Side-chain requirements of a nanobody directed at Globicatella thiamine diphosphokinase

A surface made of strands and loops, in which a few nonpolar side chains lie among many polar and charged ones, poses a mixed chemical problem. A binder has to cover the nonpolar groups while compensating the polar ones for the water they lose. The target here, thiamine diphosphokinase from Globicatella, presented such a site to a nanobody of 125 residues. All structures and effects described were obtained by computational prediction and assessment of the interface, and none was measured.

Target sequence: MAKVIICAGGPNPALDHLRIKEEDILIGVDHGAYRLIKAGFTLTHAFGDFDSVSASELVFIEENTQTLHRYPSEKDDTDLQLALLYVLEHYSQYETIAIYGALGGGGRVDHFLANIWLVLEPRFENIVEKLHFIETQHQARFYQPGHHQLLNPSQAKYLSIISLTPVSSWQIKGAKYNLPATDFKTPTALISNEFITNRPTIELSFTKGMISVLWVQDDH

Starting nanobody sequence: QVQLQESGGGLVQPGGSLRLSCAASGFDVDDYFMSWVRQAPGEGREWVSYISDIGPYKYYADSVKGRFTIARDNVKNTLYLLMDSLKSDDTAVYYCARFLTPNSSSNSYDDAFVWGQGTQVTVSS

The two are predicted to dock like this:
């Protein structure tokens, strides 16, 4: 199964362990395209206006990208949104969309918030649970109503479970701090939960709303 | 078609060693969170070890830390569990498991994984 991998323009993307296979779709957004190519990758697609890259950098991107999608800087959608829309339109055989450089430390807080909020847009509802934001110090995933088993793939110290909406019948089982089925009328952050020893998953369930989950590394 | 086939179990004396193998087909083992889970007779499942699909992360349960090693061979598409210094309480059926992609429809953690058939490990003198 092919993976979709997107590197957005935020600083310090966690590319050190990135592995790309021939069937994978590798996408660079704005400066993220340059970072991927400098790390030795060849891109399937690059998206952006590229106004902030030099002429030599743009040639470098063009030479190492199968398809370049260049847009005017004045537009309604961000380059990350355009990349996601393109994936929705042109690909159907993928289980995950991994996004680097969108939620990382050292970036702008307004970009962080905008990228989190894209999961609330109805046009992205069919990929919300496929999104996996990956950064050096944290990872994020997003869940629609149902029953979910949460693993700890990065061995994060903390698991923060944060609703983006009001949530009905929110329940957490198998964690250090459990939650009986409870209604929350406003978005609520239940931060710094933990996995317990020798339990493979934490169960998250709810019947209405949208919840983000962040795996947070133990550093200061 | 996604399949997992375990092998390498058997009877071994305390202090002995075994290598379990999990041959995967229908997917690449380095693309998924892969794990070993064991179940002793009449007991619940114990999560023994996992290897992450992202980054260098490996996990070991406290009961096996320092004695077991998880590894994968991407050329052979195989997950391994190297078990040293085996004890009688390591006796169990060992399962290889792959986490399903993020799927909100699972009612239990058993349904959240693709499981192999298991291989028996027996540690006795």
């Amino acid at each position: 199964m092919a993976k979709v991998i997107i590197c957005a323009g935020g600083p310090n993307p966690a590319l050190d362990h990135l592995r790309i296979k021939e069937e994978d779709i590798l996408i660079g957004v704005d400066h993220g395209a340059y970072r991927l190519i400098k790390a030795g990758f060849t891109l399937t697609h690059a998206f952006g206006d590229f106004d902030s890259v030099s002429a030599s950098e743009l040639v470098f991107i063009e030479e190492n990208t199968q398809t370049l999608h260049r847009y005017p800087s004045e537009k309604d959608d961000t380059d990350l949104q355009l990349a996601l829309l393109y994936v929705l339109e042109h690909y159907s055989q993928y289980e995950t969309i991994a996004i680097y450089g969108a939620l990382g430390g050292g970036g702008r807080v307004d970009h962080f918030l905008a990228n989190i909020w894209l999961v609330l847009e109805p046009r992205f509802e069919n990929i919300v649970e496929k999104l996996h934001f990956i950064e050096t110090q944290h990872q994020a995933r997003f869940y629609q109503p149902g029953h979910h088993q949460l693993l700890n793939p990065s061995q994060a110290k903390y698991l923060s479970i944060i609703s983006l909406t009001p949530v009905s019948s929110w329940q957490i089982k198998g964690a250090k701090y459990n939650l009986p089925a409870t209604d929350f009328k406003t978005p609520t952050a239940l931060i710094s939960n933990e996995f317990i020893t020798n339990r493979p998953t934490i169960e998250l369930s709810f019947t209405k709303g949208m919840i983000s989950v962040l795996w947070v590394q133990d550093d200061h | 078609q996604v399949q997992l086939q375990e092998s390498g179990g058997g009877l071994v004396q305390p202090g002995g060693s075994l290598r379990l193998s999990c041959a995967a087909s229908g997917f690449d083992v380095d693309d998924y969170f892969m794990s070993w889970v064991r179940q002793a007779p009449g007991e619940g499942r114990e999560w023994v070890s996992y290897i992450s699909d992202i980054g260098p992360y490996k996990y070991y349960a406290d009961s096996v830390k320092g004695r077991f090693t998880i590894a994968r061979d991407n050329v052979k598409n195989t997950l391994y569990l190297l078990m040293d210094s085996l004890k009688s309480d390591d006796t169990a059926v060992y399962y290889c498991a792959r986490f399903l992609t993020p799927n909100s429809s699972s009612n239990s953690y058993d349904d959240a994984f693709v499981w192999g058939q298991g291989t028996q490990v027996t540690v006795s003198s």

Residues are numbered sequentially along each chain, without an antibody numbering scheme, and CDR1 to CDR3 denote the nanobody's binding loops. Each mutant was compared with the reference, meaning the best design up to that point, which was initially the starting nanobody.

(1) The substitution Phe99 to Pro replaced a CDR3 residue that lay against Leu151 of the target. Predicted affinity was higher, and the mutant became the reference. Proline kept the Leu151 contact, while binder Ile54 gained a contact with target Pro153, and binder Pro102 with target Glu95 and Thr96. The compact ring, which restricts the backbone, may have settled the loop in a shape that fitted the surface more closely.

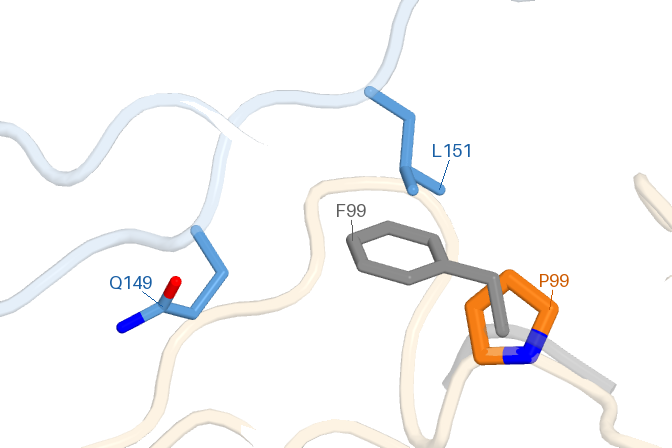
Phe99 to Pro, with the old side chain in gray, the new one in orange, and target residues Gln149 and Leu151 in blue. In every panel, a dashed line is a polar contact in that particular model; some don't hold up in repeat predictions, and the text doesn't count them.

(2) In CDR2, Ser52 to Gln lengthened a side chain that formed a hydrogen bond to the backbone of target Pro153. The mutant had a much lower predicted affinity and was set aside. No reliable binding geometry emerged, so its contacts could not be assigned. Glutamine may have been too long for a position so near the target's main chain.

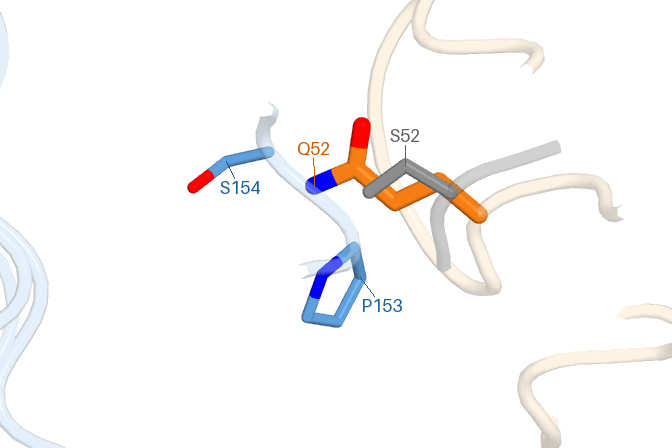
Ser52 to Gln, beside Pro153 and Ser154 of the target.

(3) Ile54 to Glu introduced a charge at a CDR2 position that rested on target His132 and Pro153. Predicted affinity was far lower, and isoleucine was retained. The mutant could not be placed on the target with confidence. A plausible cause was the cost of stripping water from a carboxylate where a hydrocarbon side chain had met two rings.

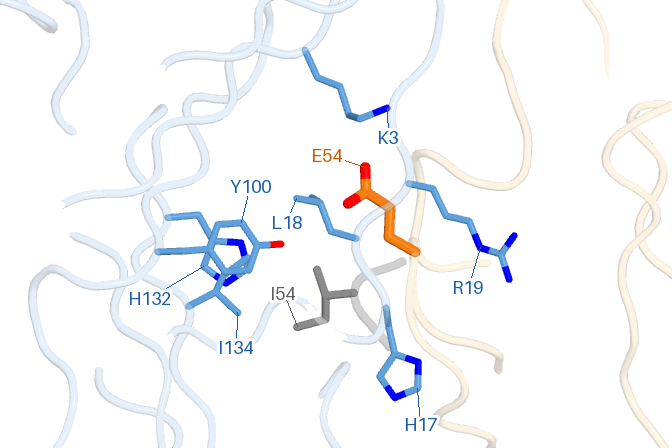
Ile54 to Glu, laid onto the earlier design's pose, among target residues including His17, Arg19, His132 and Ile134.

(4) Lys58 to Thr altered a CDR2 residue whose backbone was hydrogen-bonded to target Gln155. This gave a higher predicted affinity, and Thr58 joined Pro99 in the reference. The same backbone bond persisted, so the contacts did not explain the gain. Threonine's preference for extended conformations, or the removal of a positive charge, may have contributed.

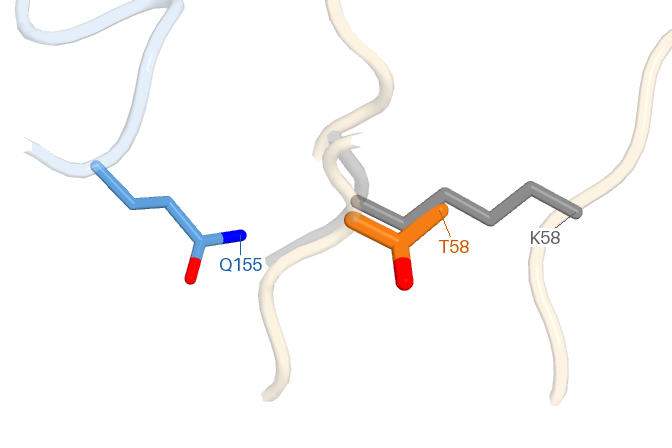
Lys58 to Thr, shown with target Gln155.

(5) Ile54 to Val removed one carbon from the CDR2 side chain that touched target His132 and Pro153. Predicted affinity was lower, and the substitution was not kept. Valine still met Pro153 but no longer reached His132, which suggested that isoleucine's extra length was needed to span both.

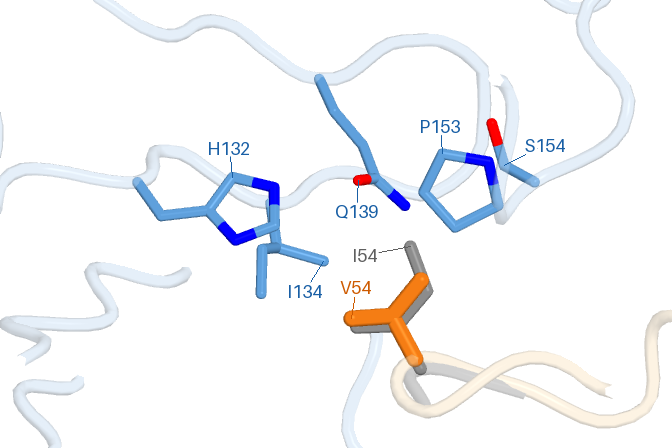
Ile54 to Val, with target His132, Ile134, Gln139, Pro153 and Ser154.

(6) Ile54 to Glu was examined again, now in the reference carrying Thr58, where the isoleucine still contacted target His132 and Pro153. Once more predicted affinity was much lower, and the reference stood. The modelled complex was again too uncertain to interpret. Taken with the milder loss for valine, this pointed to a preference for both nonpolar character and sufficient reach.

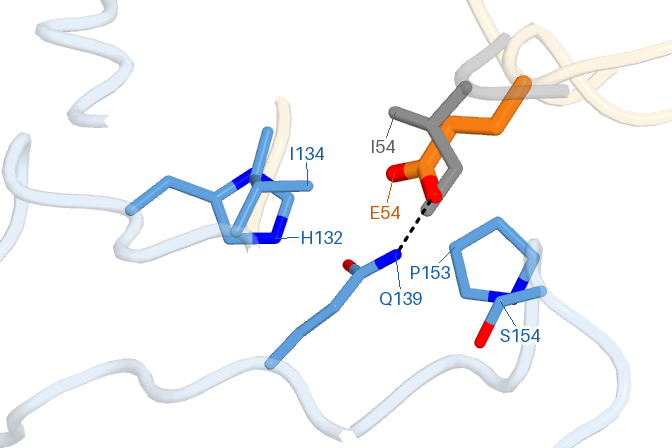
Ile54 to Glu in the Thr58 background, near target His132, Ile134 and Pro153.

(7) Asp53 to Ser took the charge from a CDR2 residue that only grazed target Pro153. A far lower predicted affinity followed, so aspartate stayed. No dependable pose was found, and so faint an original contact could not account for the loss. The carboxylate may instead have supported the shape of CDR2, as aspartates often do in turns.

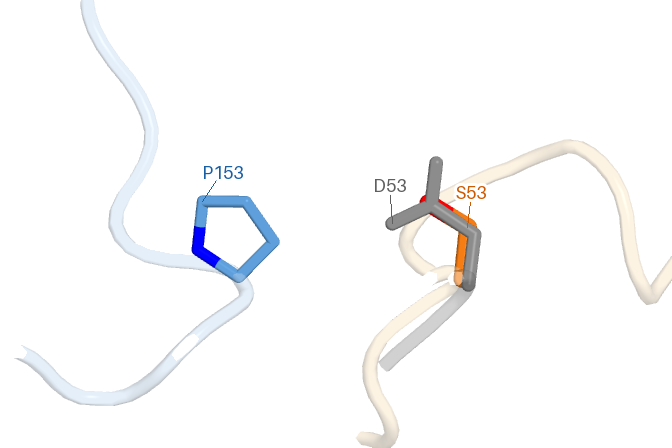
Asp53 to Ser, next to target Pro153.

(8) Asp53 to Lys reversed the charge at the same position, on the fringe of target Pro153. Predicted affinity was much lower, and the mutant was discarded. Its placement on the target was unresolved. Because a small neutral residue and a long cationic one both fared badly, loss of the aspartate was a likelier cause than bulk or positive charge alone.

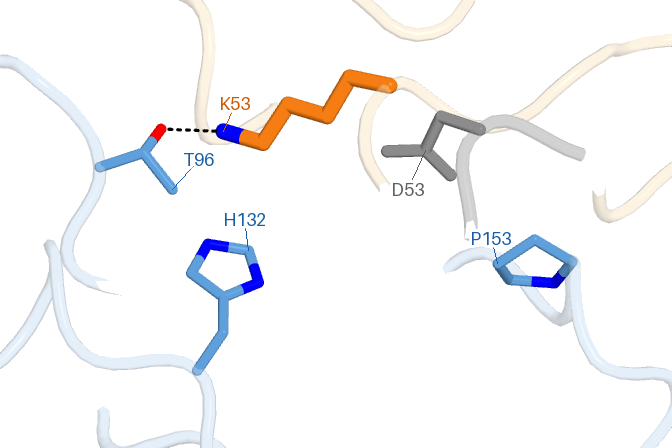
Asp53 to Lys, with Thr96, His132 and Pro153 of the target.

(9) Ser104 to Gly removed a CDR3 side chain that lay against target Gln149 and hydrogen-bonded to its backbone; the two residues also shared a bond between their main chains. Predicted affinity was higher, and Gly104 was carried forward with Pro99 and Thr58. Of those contacts, only the main-chain bond remained. Nearby, binder Asn103 gained a contact with target Arg141 and a backbone hydrogen bond to target Tyr143, and binder Ser105 bonded to target Glu129. Binder Asn107 and Tyr109 lost touch with target His147 and Pro200, respectively. Glycine's conformational freedom probably let its neighbours adopt more favorable positions.

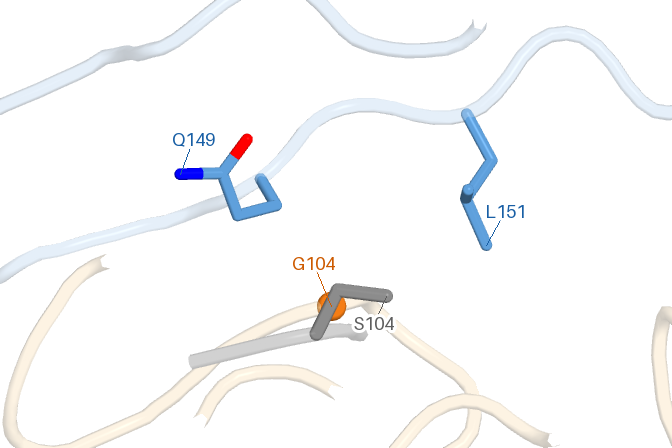
Ser104 to Gly, alongside target Gln149 and Leu151.

(10) Tyr109 to Glu replaced a CDR3 residue that contacted target His147, Gln149 and Glu203 and formed a hydrogen bond to target Ser205. Predicted affinity was essentially unchanged, and the reference kept tyrosine. Glutamate gave up those interactions and sat near the like charge of Glu203. The contacts did not explain this tolerance, although they may have been worth less than they appeared.

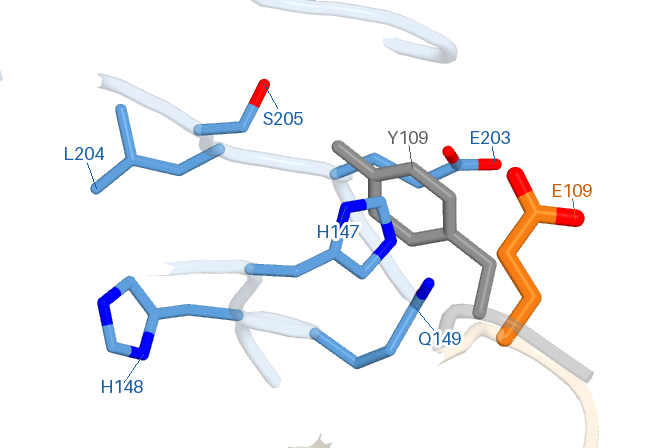
Tyr109 to Glu, with target residues including His147, Gln149, Glu203 and Ser205.

(11) Asn103 to Leu exchanged an amide for a hydrocarbon in CDR3. The asparagine had hydrogen-bonded to the backbone of target Glu129, rested against target Arg141 and Tyr143, and bonded to Tyr143 through its own backbone. The mutant's predicted affinity was far lower, and it was not adopted. Leucine lay against target Thr96, Lys130, His132 and Arg141, and its backbone bonded to Arg141. Although binder Pro102 gained a contact with target Thr96, binder Gly104 and Ser105 lost their bonds to target Gln149 and Glu129, and binder Tyr57 parted from target Gln155. The amide thus appeared to hold this stretch of loop in register.

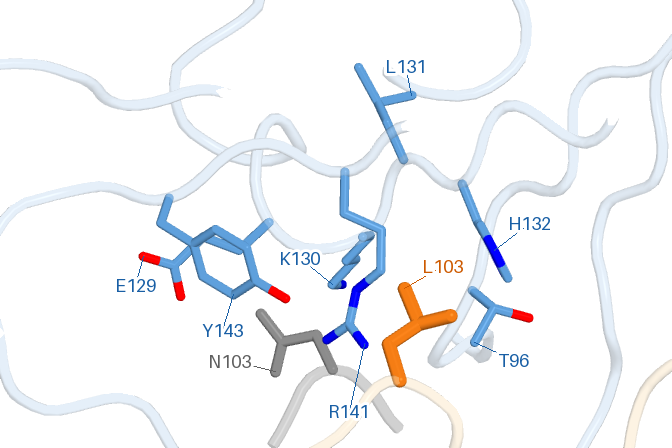
Asn103 to Leu, among target residues including Thr96, Glu129, His132, Arg141 and Tyr143.

(12) Ser105 to Asp changed a CDR3 residue that hydrogen-bonded to target Glu129 and His148. Predicted affinity proved much lower, leaving serine in place. Aspartate kept a bond to His148 but brought a negative charge close to Glu129. Binder Tyr57, Tyr59 and Asn103 also lost interactions with target Gln155, Asn198 and Arg141, respectively. Trading a hydrogen-bond donor for a repelling carboxylate probably disturbed the wider interface.

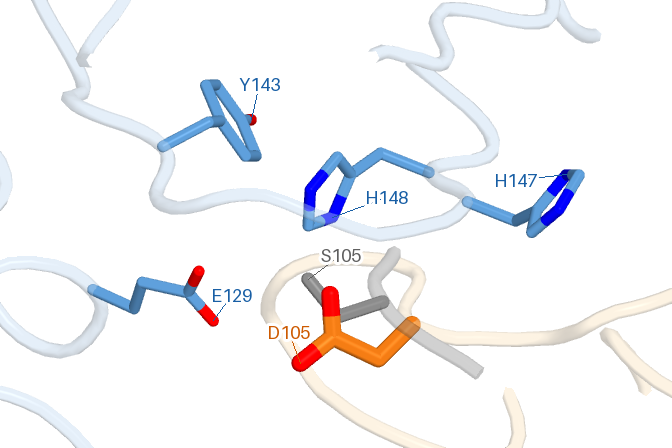
Ser105 to Asp, with target Glu129, Tyr143, His147 and His148.

(13) In CDR1, Asp28 to Leu replaced a residue that touched target Lys21 and formed a salt bridge with it, while lying near the like charge of target Glu23. There was no appreciable change in predicted affinity, and the reference was retained. Leucine still lay against Lys21, as binder Asp30 now did too. The lost salt bridge may have been offset by this packing and by relief of the repulsion.

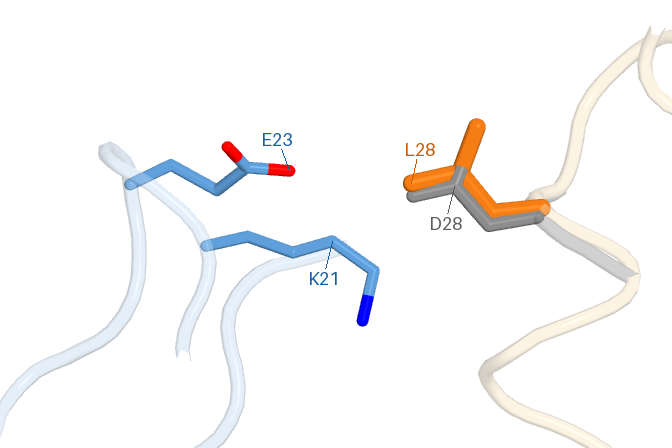
Asp28 to Leu, beside target Lys21 and Glu23.

(14) Ser52 to Trp placed an indole at the CDR2 position where serine touched target Pro153 and bonded to its backbone. Predicted affinity was much lower, so serine was kept. Tryptophan contacted target Asn152 and Pro153 and hydrogen-bonded to both backbones, and binder Tyr109 gained a bond to the backbone of target Leu204. However, binder Phe33 lost its contact with Pro153, and binder Ile54 lost both Pro153 and target His132. The large ring seemed to make its own contacts by displacing more valuable ones.

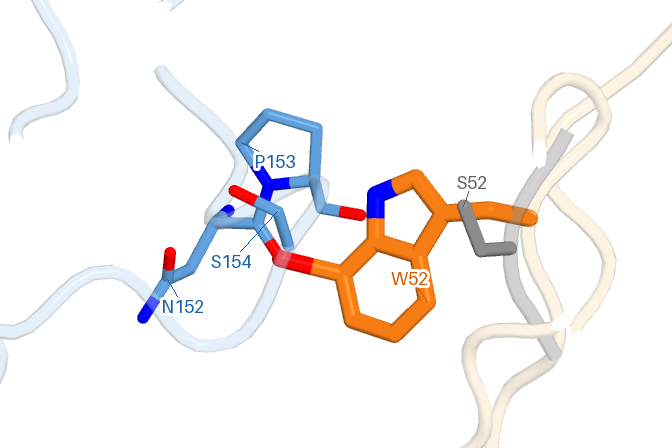
Ser52 to Trp, with Asn152, Pro153 and Ser154 of the target.

(15) Ser52 to Tyr substituted a phenol for the same serine, which lay against target Pro153 and hydrogen-bonded to its main chain. The result was a far lower predicted affinity, and the reference was unchanged. No trustworthy arrangement of the complex was obtained. Since glutamine, tryptophan and tyrosine can all donate hydrogen bonds, their shared liability was most likely size.

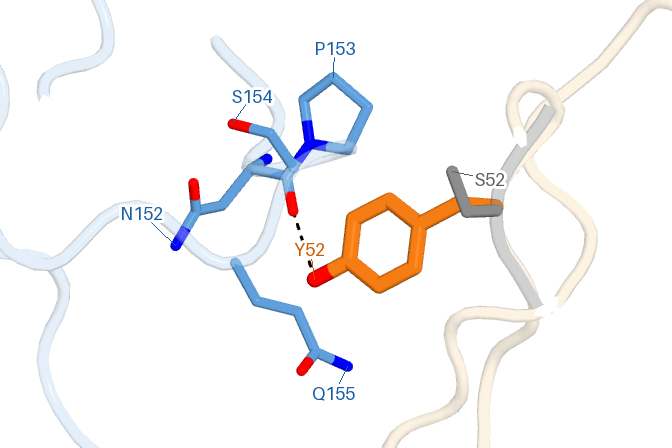
Ser52 to Tyr, with the target segment from Asn152 to Gln155.

The best design overall combined Lys58 to Thr, Phe99 to Pro and Ser104 to Gly. Its predicted affinity was far higher than that of the starting nanobody, and its interface was modelled with confidence.

Final nanobody sequence: QVQLQESGGGLVQPGGSLRLSCAASGFDVDDYFMSWVRQAPGEGREWVSYISDIGPYTYYADSVKGRFTIARDNVKNTLYLLMDSLKSDDTAVYYCARPLTPNGSSNSYDDAFVWGQGTQVTVSS

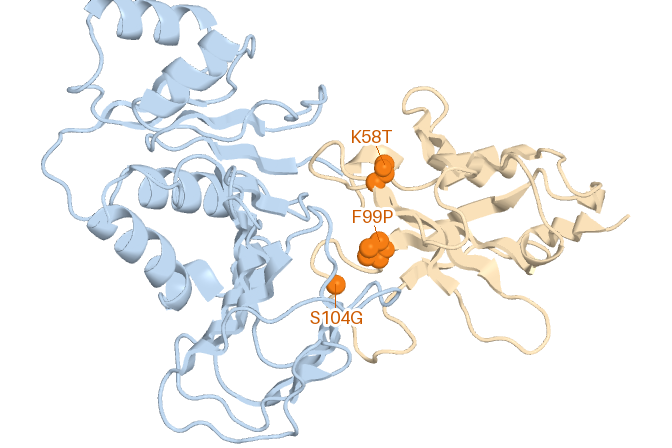
The whole final complex, with the target in pale blue, the binder in pale orange, and the side chains that differ from the start as orange spheres.

Taken together, the predictions favored a binder that closely covered the target's Leu151 and Pro153. Binder Phe33, Pro99 and Phe113 gathered around the leucine, and Phe33, Ser52 and Ile54 around the proline, although the two phenylalanines were never varied. In CDR2 the preferred residues were a small hydrogen-bonding serine at 52, aspartate at 53, a nonpolar side chain at 54 long enough to reach target His132, and threonine over lysine at 58. In CDR3 they were proline at 99, an amide at 103, glycine at 104 and a neutral donor at 105 facing target Glu129. The acidic residues of CDR1 paired with target Lys3, Arg19 and Lys21, but binder position 28, like 109, tolerated the one replacement tried. The changes to avoid, according to the predictions, were added bulk at 52, loss of the aspartate at 53, a shorter or acidic side chain at 54, a hydrocarbon in place of the amide at 103, and a negative charge at 105.